Biochemist: The target is the bacterial flagellar protein FliS: MTNPYDIYIKTDIETASPLKQIIMLYDKAIVSLKQAVEDIKNNRIKDKVENIHKATDIILALDAALDLEKGGEIAKNLKDLYNFAYNKLLEAHAKNDTELINDIIEILETLRSAWEEIESKS

The starting nanobody is: EVQLVESGGGLVQPGGSLTLSCAASGFTIKNVLMAWYRQAPGKKRELVAGVFSPRLTEYMDSVKGRFTISRDNAKNSVYLQMNSLRAEDTAVYYCAAKDLSRLGLEYWGQGTLVTVSS

Backbone model:
Amino acid sequence: MTNPYDIYIKTDIETASPLKQIIMLYDKAIVSLKQAVEDIKNNRIKDKVENIHKATDIILALDAALDLEKGGEIAKNLKDLYNFAYNKLLEAHAKNDTELINDIIEILETLRSAWEEIESKS
Amino acid sequence: EVQLVESGGGLVQPGGSLTLSCAASGFTIKNVLMAWYRQAPGKKRELVAGVFSPRLTEYMDSVKGRFTISRDNAKNSVYLQMNSLRAEDTAVYYCAAKDLSRLGLEYWGQGTLVTVSS
Repeated sequence: MTNPYDIYIKTDIETASPLKQIIMLYDKAIVSLKQAVEDIKNNRIKDKVENIHKATDIILALDAALDLEKGGEIAKNLKDLYNFAYNKLLEAHAKNDTELINDIIEILETLRSAWEEIESKS
Repeated sequence: EVQLVESGGGLVQPGGSLTLSCAASGFTIKNVLMAWYRQAPGKKRELVAGVFSPRLTEYMDSVKGRFTISRDNAKNSVYLQMNSLRAEDTAVYYCAAKDLSRLGLEYWGQGTLVTVSS
């Protein structure tokens, strides 16, 4: 006989995990971009390329994970923000523009904090 | 209460100039992505220009070189300088804010009409 608590508990664990995974992806992207700024300052070109690539891959993954049907206007707004950040990051990468990378980091840190606030209130 | 109030719209001849202003209240624009959108009759609303910082701006292709977006954090205001205006620029222009601290929640102004006509 199936225990309803096993189904409910399993569903709750899976639901709670997605927000923490989003926050972890933000953290990884932010760390990679901060490292890329240092790589530019220290003329570590191979490391800069790798760290920028990690960050752009994470932004693309966040974009792909959006549910535009169920997420409504927030998901659409996030998609616009991710596309904006991605394109500006490619520009900063081409120009070795550390100040532009720092602006992108600030955008990501602000979004990360918003996700953390939502997660903590659940 | 969050409000965005546009001003500076009007009637102008082709080749003329206008400056649109957007005064924000109820929040500070410092860490907010501010933008101008426009909507011509029968058309979808489209992004004209966006600004986060002096280095983080964007423009639609048809306005590059003619329009300049700027922000004054001390006055909590955003501006759109429109030069070399064309008939195709005729639209209602809306100021918008994307609040990053709320996952990009958008606020909109009431709009200001720009008419480019000879």

Where do they meet?

Structural biologist: On a mostly helical surface. The binder's CDR2 loop covers target Phe84, Lys88 and an acidic stretch from Asp97 to Glu106, while CDR3 lies across a hydrophobic patch including target Leu81, Ile107 and Trp115. Numbering is sequential along each chain, with no antibody scheme. All structures and binding effects here are computed, not measured.

Biochemist: What does K98Y do?

Structural biologist: Binder Lys98 forms a salt bridge with target Asp80, hydrogen-bonds to Asn77 and touches Leu81. The variant ranks lower than the start, which remains the running best. It cannot be placed reliably, but losing the salt bridge may be costly in this setting.

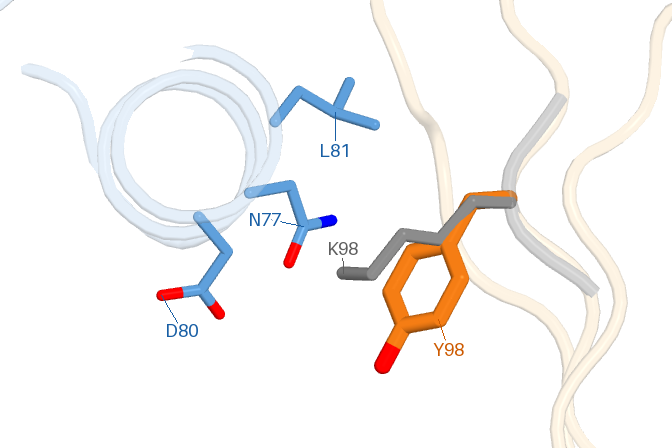
K98Y beside target Asn77, Asp80 and Leu81, with the old side chain gray, the new one orange and target residues blue. The close-ups each come from a single predicted structure, whose polar contacts are dashed; some don't hold up in repeat predictions, and the text doesn't count them.

Biochemist: How about F52I with L103I?

Structural biologist: Binder Phe52 rests against target Glu106 and Ile107, and binder Leu103 against target Ile74, Leu78, Ala114, Trp115 and Ile118. The pair ranks far lower. No dependable arrangement emerges. Isoleucine branches close to the backbone and may fit poorly, though neither replacement can be blamed alone.

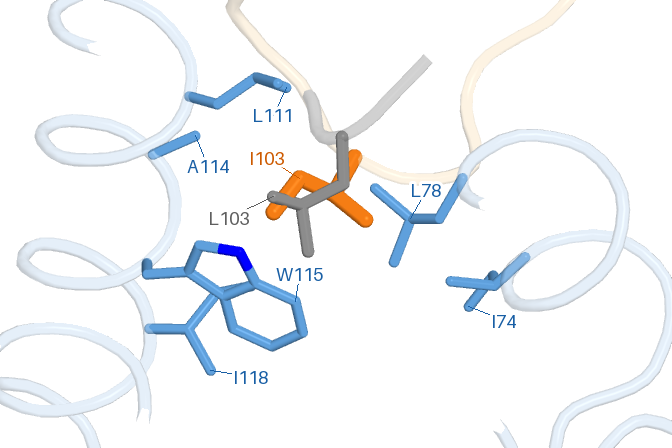
L103I among target Ile74, Leu78, Leu111, Ala114, Trp115 and Ile118.

Biochemist: And E58N with E106L?

Structural biologist: Binder Glu58 touches target Phe84, while binder Glu106 touches target Asn77 and sits near the like charge of Glu73. This variant ranks higher and becomes the running best. The new residues keep the Phe84 and Asn77 contacts, and binder Phe52 now reaches target Asp103. Shedding negative charge probably helps against an acidic surface, but the two contributions cannot be separated.

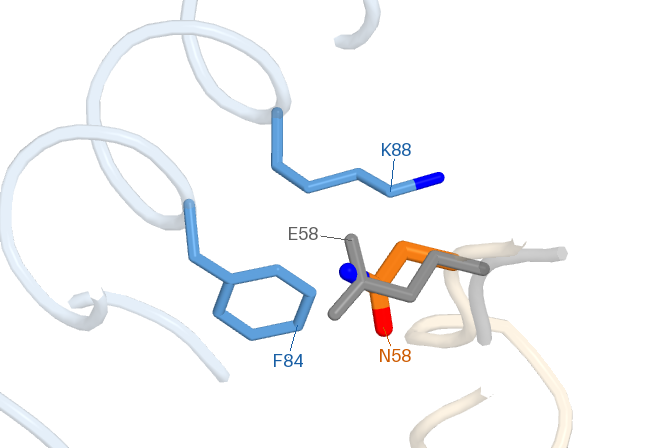
E58N beside target Phe84 and Lys88.

Biochemist: What comes of S53N with S101L?

Structural biologist: Binder Ser53 hydrogen-bonds to target Asp103, and binder Ser101 only grazes target Thr110 and Ala114. The result ranks lower. Asn53 keeps the bond and Leu101 leans on Thr110, but binder Phe52 loses target Asp103 and binder Leu56 loses target Leu100. The added bulk may shift CDR2.

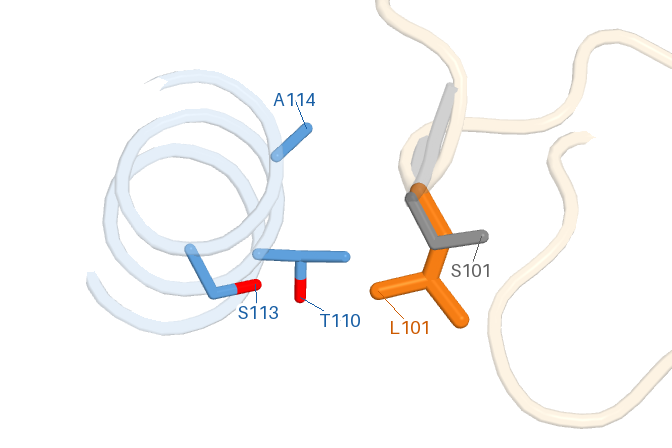
S101L near target Thr110, Ser113 and Ala114.

Biochemist: What about L103V with L105K?

Structural biologist: Binder Leu103 nestles among target Ile74, Ala114, Trp115 and Ile118, whereas binder Leu105 hardly reaches target Asn77. Together the replacements rank far lower, leaving the binder's position uncertain. Valine may be too short for that hydrophobic patch, although the lysine could also contribute.

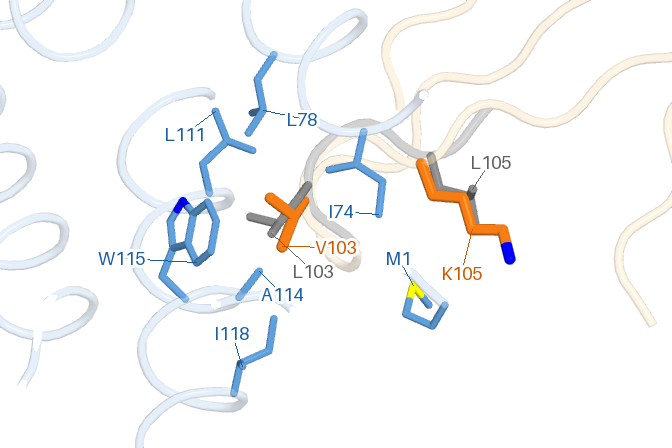
L103V and L105K with target Met1, Ile74, Leu78, Leu111, Ala114, Trp115 and Ile118.

Biochemist: How does G104L fare?

Structural biologist: Binder Gly104 hydrogen-bonds through its backbone to target Asn77. Leucine here ranks lower. It keeps the bond and adds contact with target Asn77, Leu78 and Leu81, while binder Leu56 gains target Ile104. However, binder Leu100 loses target Leu81 and binder Leu103 loses target Ile74, suggesting that the new side chain crowds its neighbors.

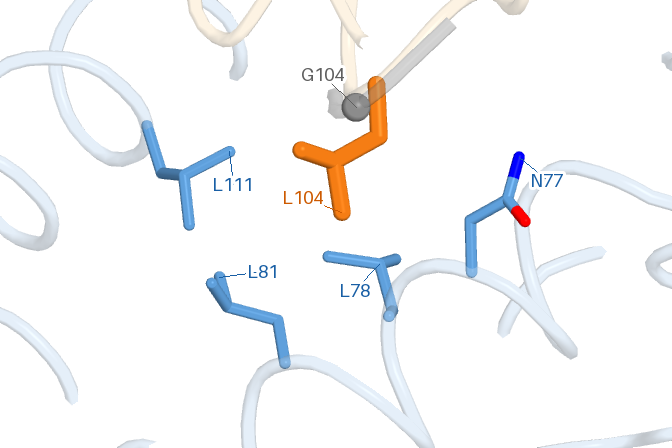
G104L beside target Asn77, Leu78, Leu81 and Leu111.

Biochemist: And L100F?

Structural biologist: Binder Leu100 sits against target Leu81, Ile107, Thr110 and Leu111. The variant ranks far lower. Phenylalanine touches the same residues, so the contacts do not explain the drop. Perhaps a rigid ring fits this space less well.

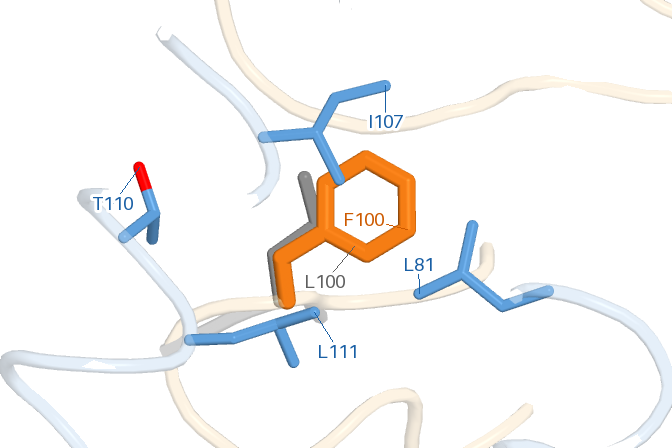
L100F among target Leu81, Ile107, Thr110 and Leu111.

Biochemist: What if L56V accompanies L100F?

Structural biologist: Binder Leu56 touches target Phe84, Lys88, Leu100 and Asp103, and binder Leu100 occupies the patch just described. This too ranks far lower, with no trustworthy model of the complex. L100F alone already causes a large drop, so little can be inferred about valine.

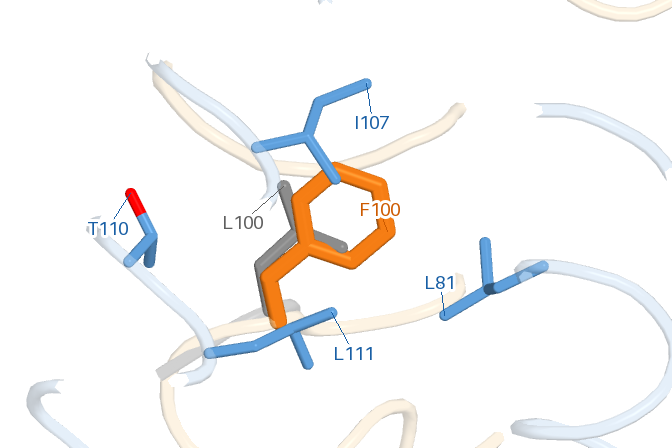
L100F, from the paired variant, with target Leu81, Ile107, Thr110 and Leu111.

Biochemist: What does F52Y do?

Structural biologist: Binder Phe52 lies against target Asp103, Glu106 and Ile107. Tyrosine ranks higher and is carried forward. It preserves those contacts and hydrogen-bonds to target Glu106, while binder Leu56 gains target Ile104. The hydroxyl probably suits this spot because the ring lies where hydrophobic and acidic surfaces meet.

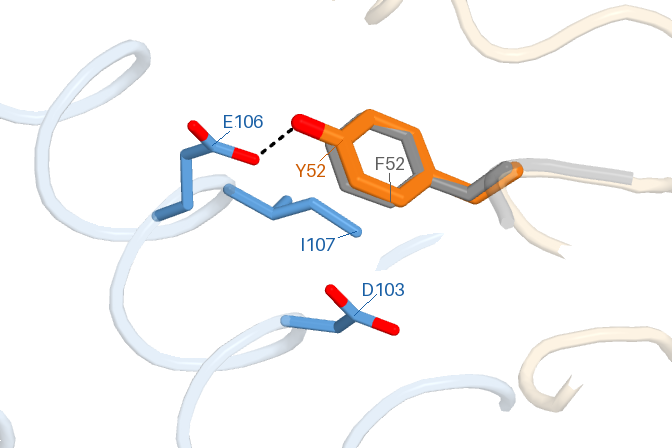
F52Y beside target Asp103, Glu106 and Ile107.

Biochemist: How about L100I with S101E?

Structural biologist: Binder Leu100 still contacts target Leu81, Ile107, Thr110 and Leu111, and binder Ser101 skims target Thr110 and Ala114. The combination ranks lower. Ile100 loses Leu81, and Glu101 touches Thr110. Binder Lys98 regains its salt bridge to target Asp80, and binder Leu103 trades target Ile118 for Leu78. Leucine's shape may matter at binder position 100, but the extra negative charge could also hurt.

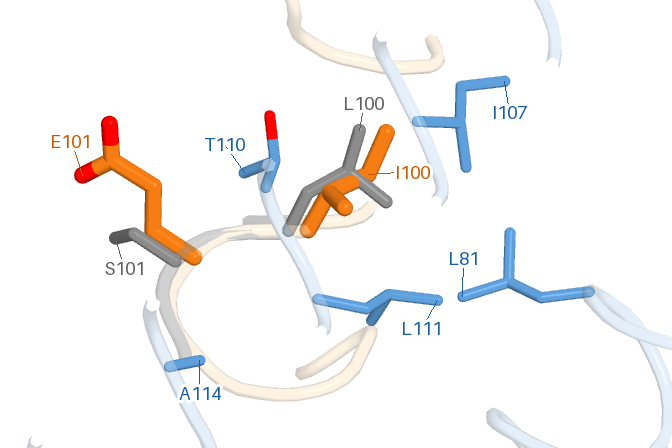
L100I and S101E with target Leu81, Ile107, Thr110, Leu111 and Ala114.

Biochemist: And Y52K with T57E?

Structural biologist: Binder Tyr52 touches target Asp103 and Ile107 and hydrogen-bonds to Glu106, while binder Thr57 bonds through its backbone to target Lys88. This variant ranks lower. Lys52 forms a salt bridge with target Glu106 and still touches Ile107, and Glu57 keeps the backbone bond. Yet binder Ser53 loses its bond to target Asp103, and binder Leu56 loses target Ile104. A charge pair may not make up for the ring, though neither replacement is isolated.

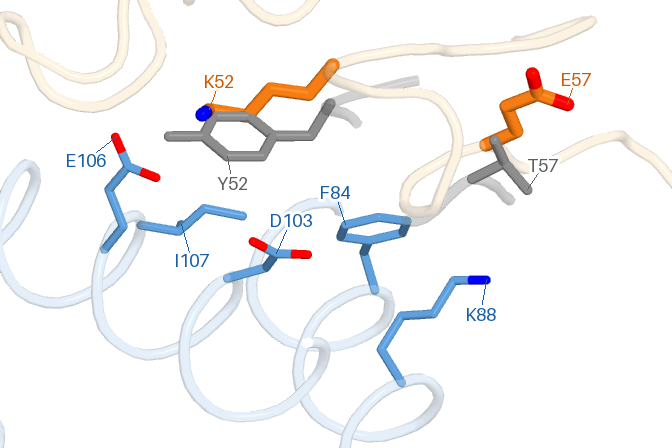
Y52K and T57E with target Phe84, Lys88, Asp103, Glu106 and Ile107.

Biochemist: What comes of R55M?

Structural biologist: Binder Arg55 makes salt bridges with target Asp97 and Glu99. Methionine ranks far lower. It only brushes those residues and target Leu100 and Asp103, so this acidic corner appears to need a positive partner.

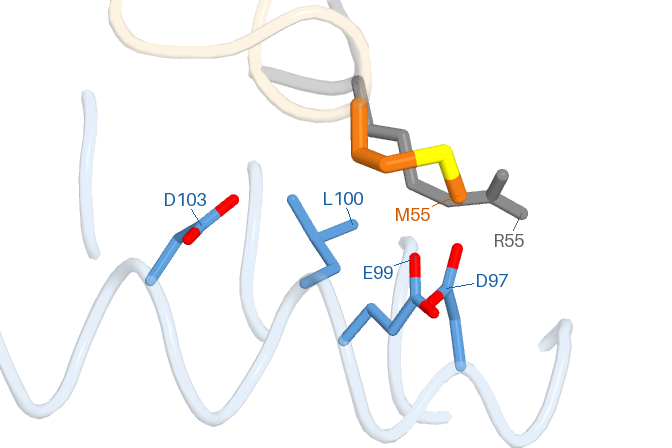
R55M near target Asp97, Glu99, Leu100 and Asp103.

Biochemist: What does K98Y do on the present running best?

Structural biologist: Here binder Lys98 makes only glancing contact with target Asp80 and Leu81. This time the replacement ranks higher and is kept. Tyr98 lies along target Asn77, Asp80 and Leu81 and hydrogen-bonds to Asp80. With E58N, E106L and F52Y in place, lysine has no salt bridge to give up, which may explain the reversal.

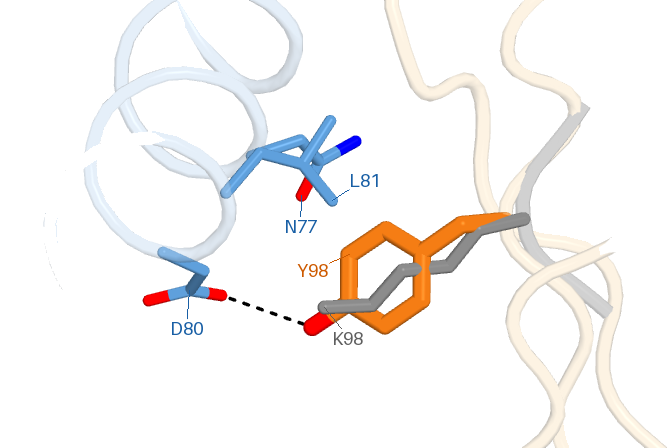
K98Y in the updated binder, beside target Asn77, Asp80 and Leu81.

Biochemist: How does R102S fare?

Structural biologist: Binder Arg102 scarcely reaches target Met1, Ile74 and Ala114. The variant ranks about the same, so the running best stays. Serine is similarly peripheral, which probably explains the tolerance. Binder Tyr37 gains a hydrogen bond to target Asp80, while binder Tyr98 loses its hold on target Asn77 and Asp80.

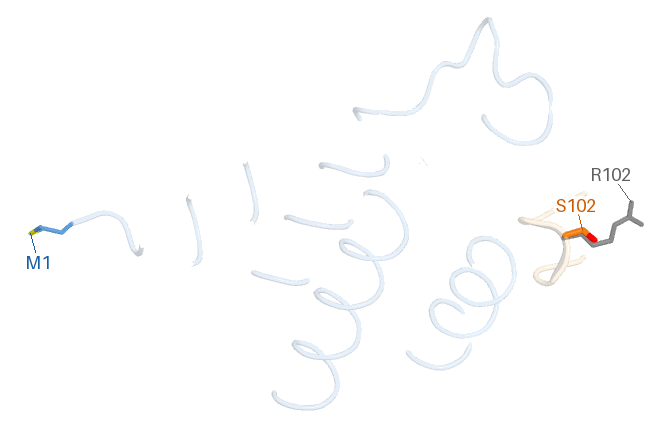
R102S near target Met1.

Biochemist: And L56K?

Structural biologist: Binder Leu56 is tucked against target Phe84, Lys88, Leu100 and Asp103. Lysine ranks far lower. Its contacts cannot be predicted with confidence, but a positive charge may be unwelcome between hydrophobic residues and target Lys88.

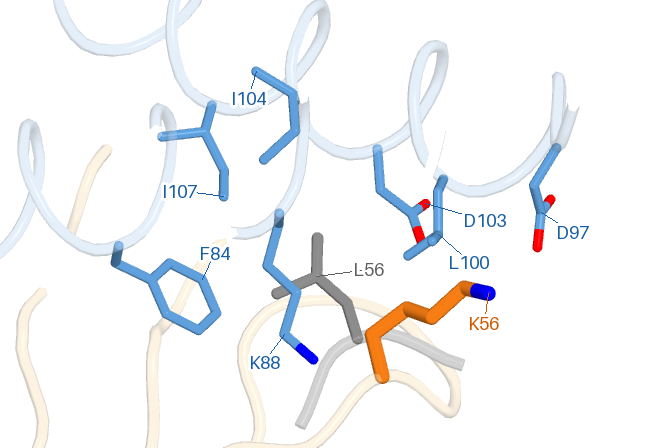
L56K laid onto the earlier design's pose, with target Phe84, Lys88, Asp97, Leu100, Asp103, Ile104 and Ile107.

Biochemist: What about N31K with L56A?

Structural biologist: Binder Asn31, in CDR1, just grazes target Glu106, and binder Leu56 has the same partners as before. The pair ranks higher and becomes the running best. Lys31 forms a salt bridge with target Glu106, and Ala56 still touches target Phe84 and Asp103. Binder Tyr52 now reaches Phe84 too, and framework Tyr37 hydrogen-bonds to target Asp80. The charge pair may help, and alanine may let the loop settle, but neither earns separate credit.

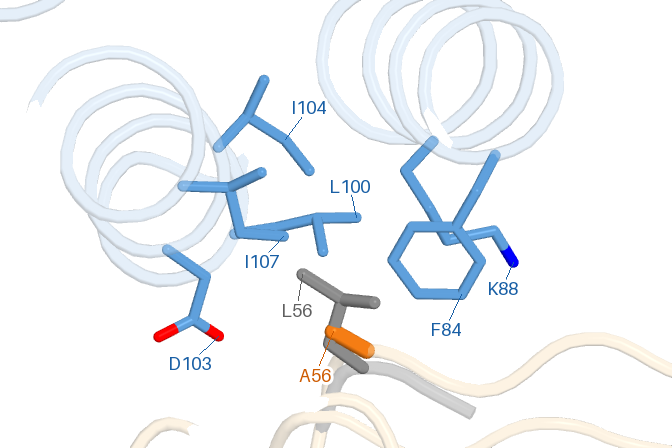
L56A among target Phe84, Lys88, Leu100, Asp103, Ile104 and Ile107.

Biochemist: What does L106H do?

Structural biologist: Binder Leu106 rests on target Asn77. Histidine ranks lower. It keeps that contact and adds a hydrogen bond to Asn77, so the contacts leave the result unexplained. The bond may not repay the cost of stripping water from histidine.

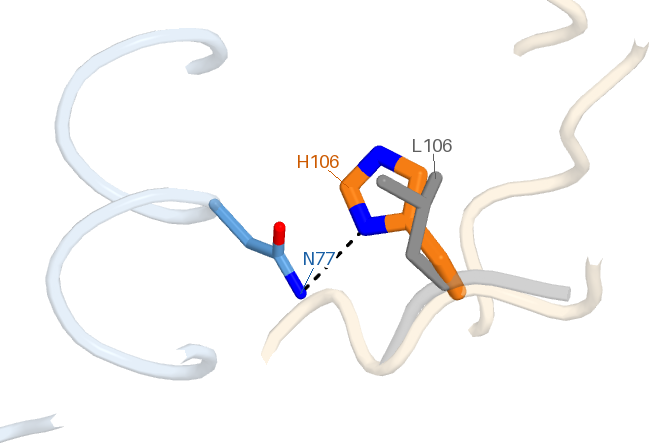
L106H beside target Asn77.

Biochemist: Which design is best overall?

Structural biologist: The one carrying N31K, F52Y, L56A, E58N, K98Y and E106L. It ranks far higher than the start, and its interface is predicted with confidence: EVQLVESGGGLVQPGGSLTLSCAASGFTIKKVLMAWYRQAPGKKRELVAGVYSPRATNYMDSVKGRFTISRDNAKNSVYLQMNSLRAEDTAVYYCAAYDLSRLGLLYWGQGTLVTVSS

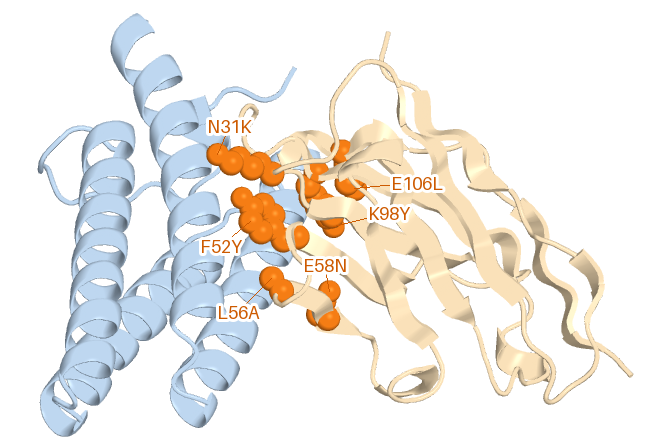
The final complex, with the target pale blue, the binder pale orange and side chains that differ from the start as orange spheres.

Biochemist: So what does FliS want from a binder?

Structural biologist: The predictions favor leucines at binder positions 100 and 103 on the hydrophobic patch, with Gly104 leaving them room. They favor positive residues facing acids: binder Arg55 at target Asp97 and Glu99, and probably binder Lys31 at target Glu106. Tyrosines at binder positions 52 and 98 combine ring contact with hydrogen bonds to acids, although Tyr98 depends on its surroundings. Binder Ser53 supplies a compact partner for target Asp103, and position 56 accommodates nonpolar alanine or leucine.

On the binder, they disfavor phenylalanine at 100, lysine at 56 and losing the charge at 55. Paired replacements also caution, less directly, against isoleucine or valine at 103 and glutamates at 58 and 106. An added contact alone does not ensure stronger predicted binding, especially when it displaces existing ones.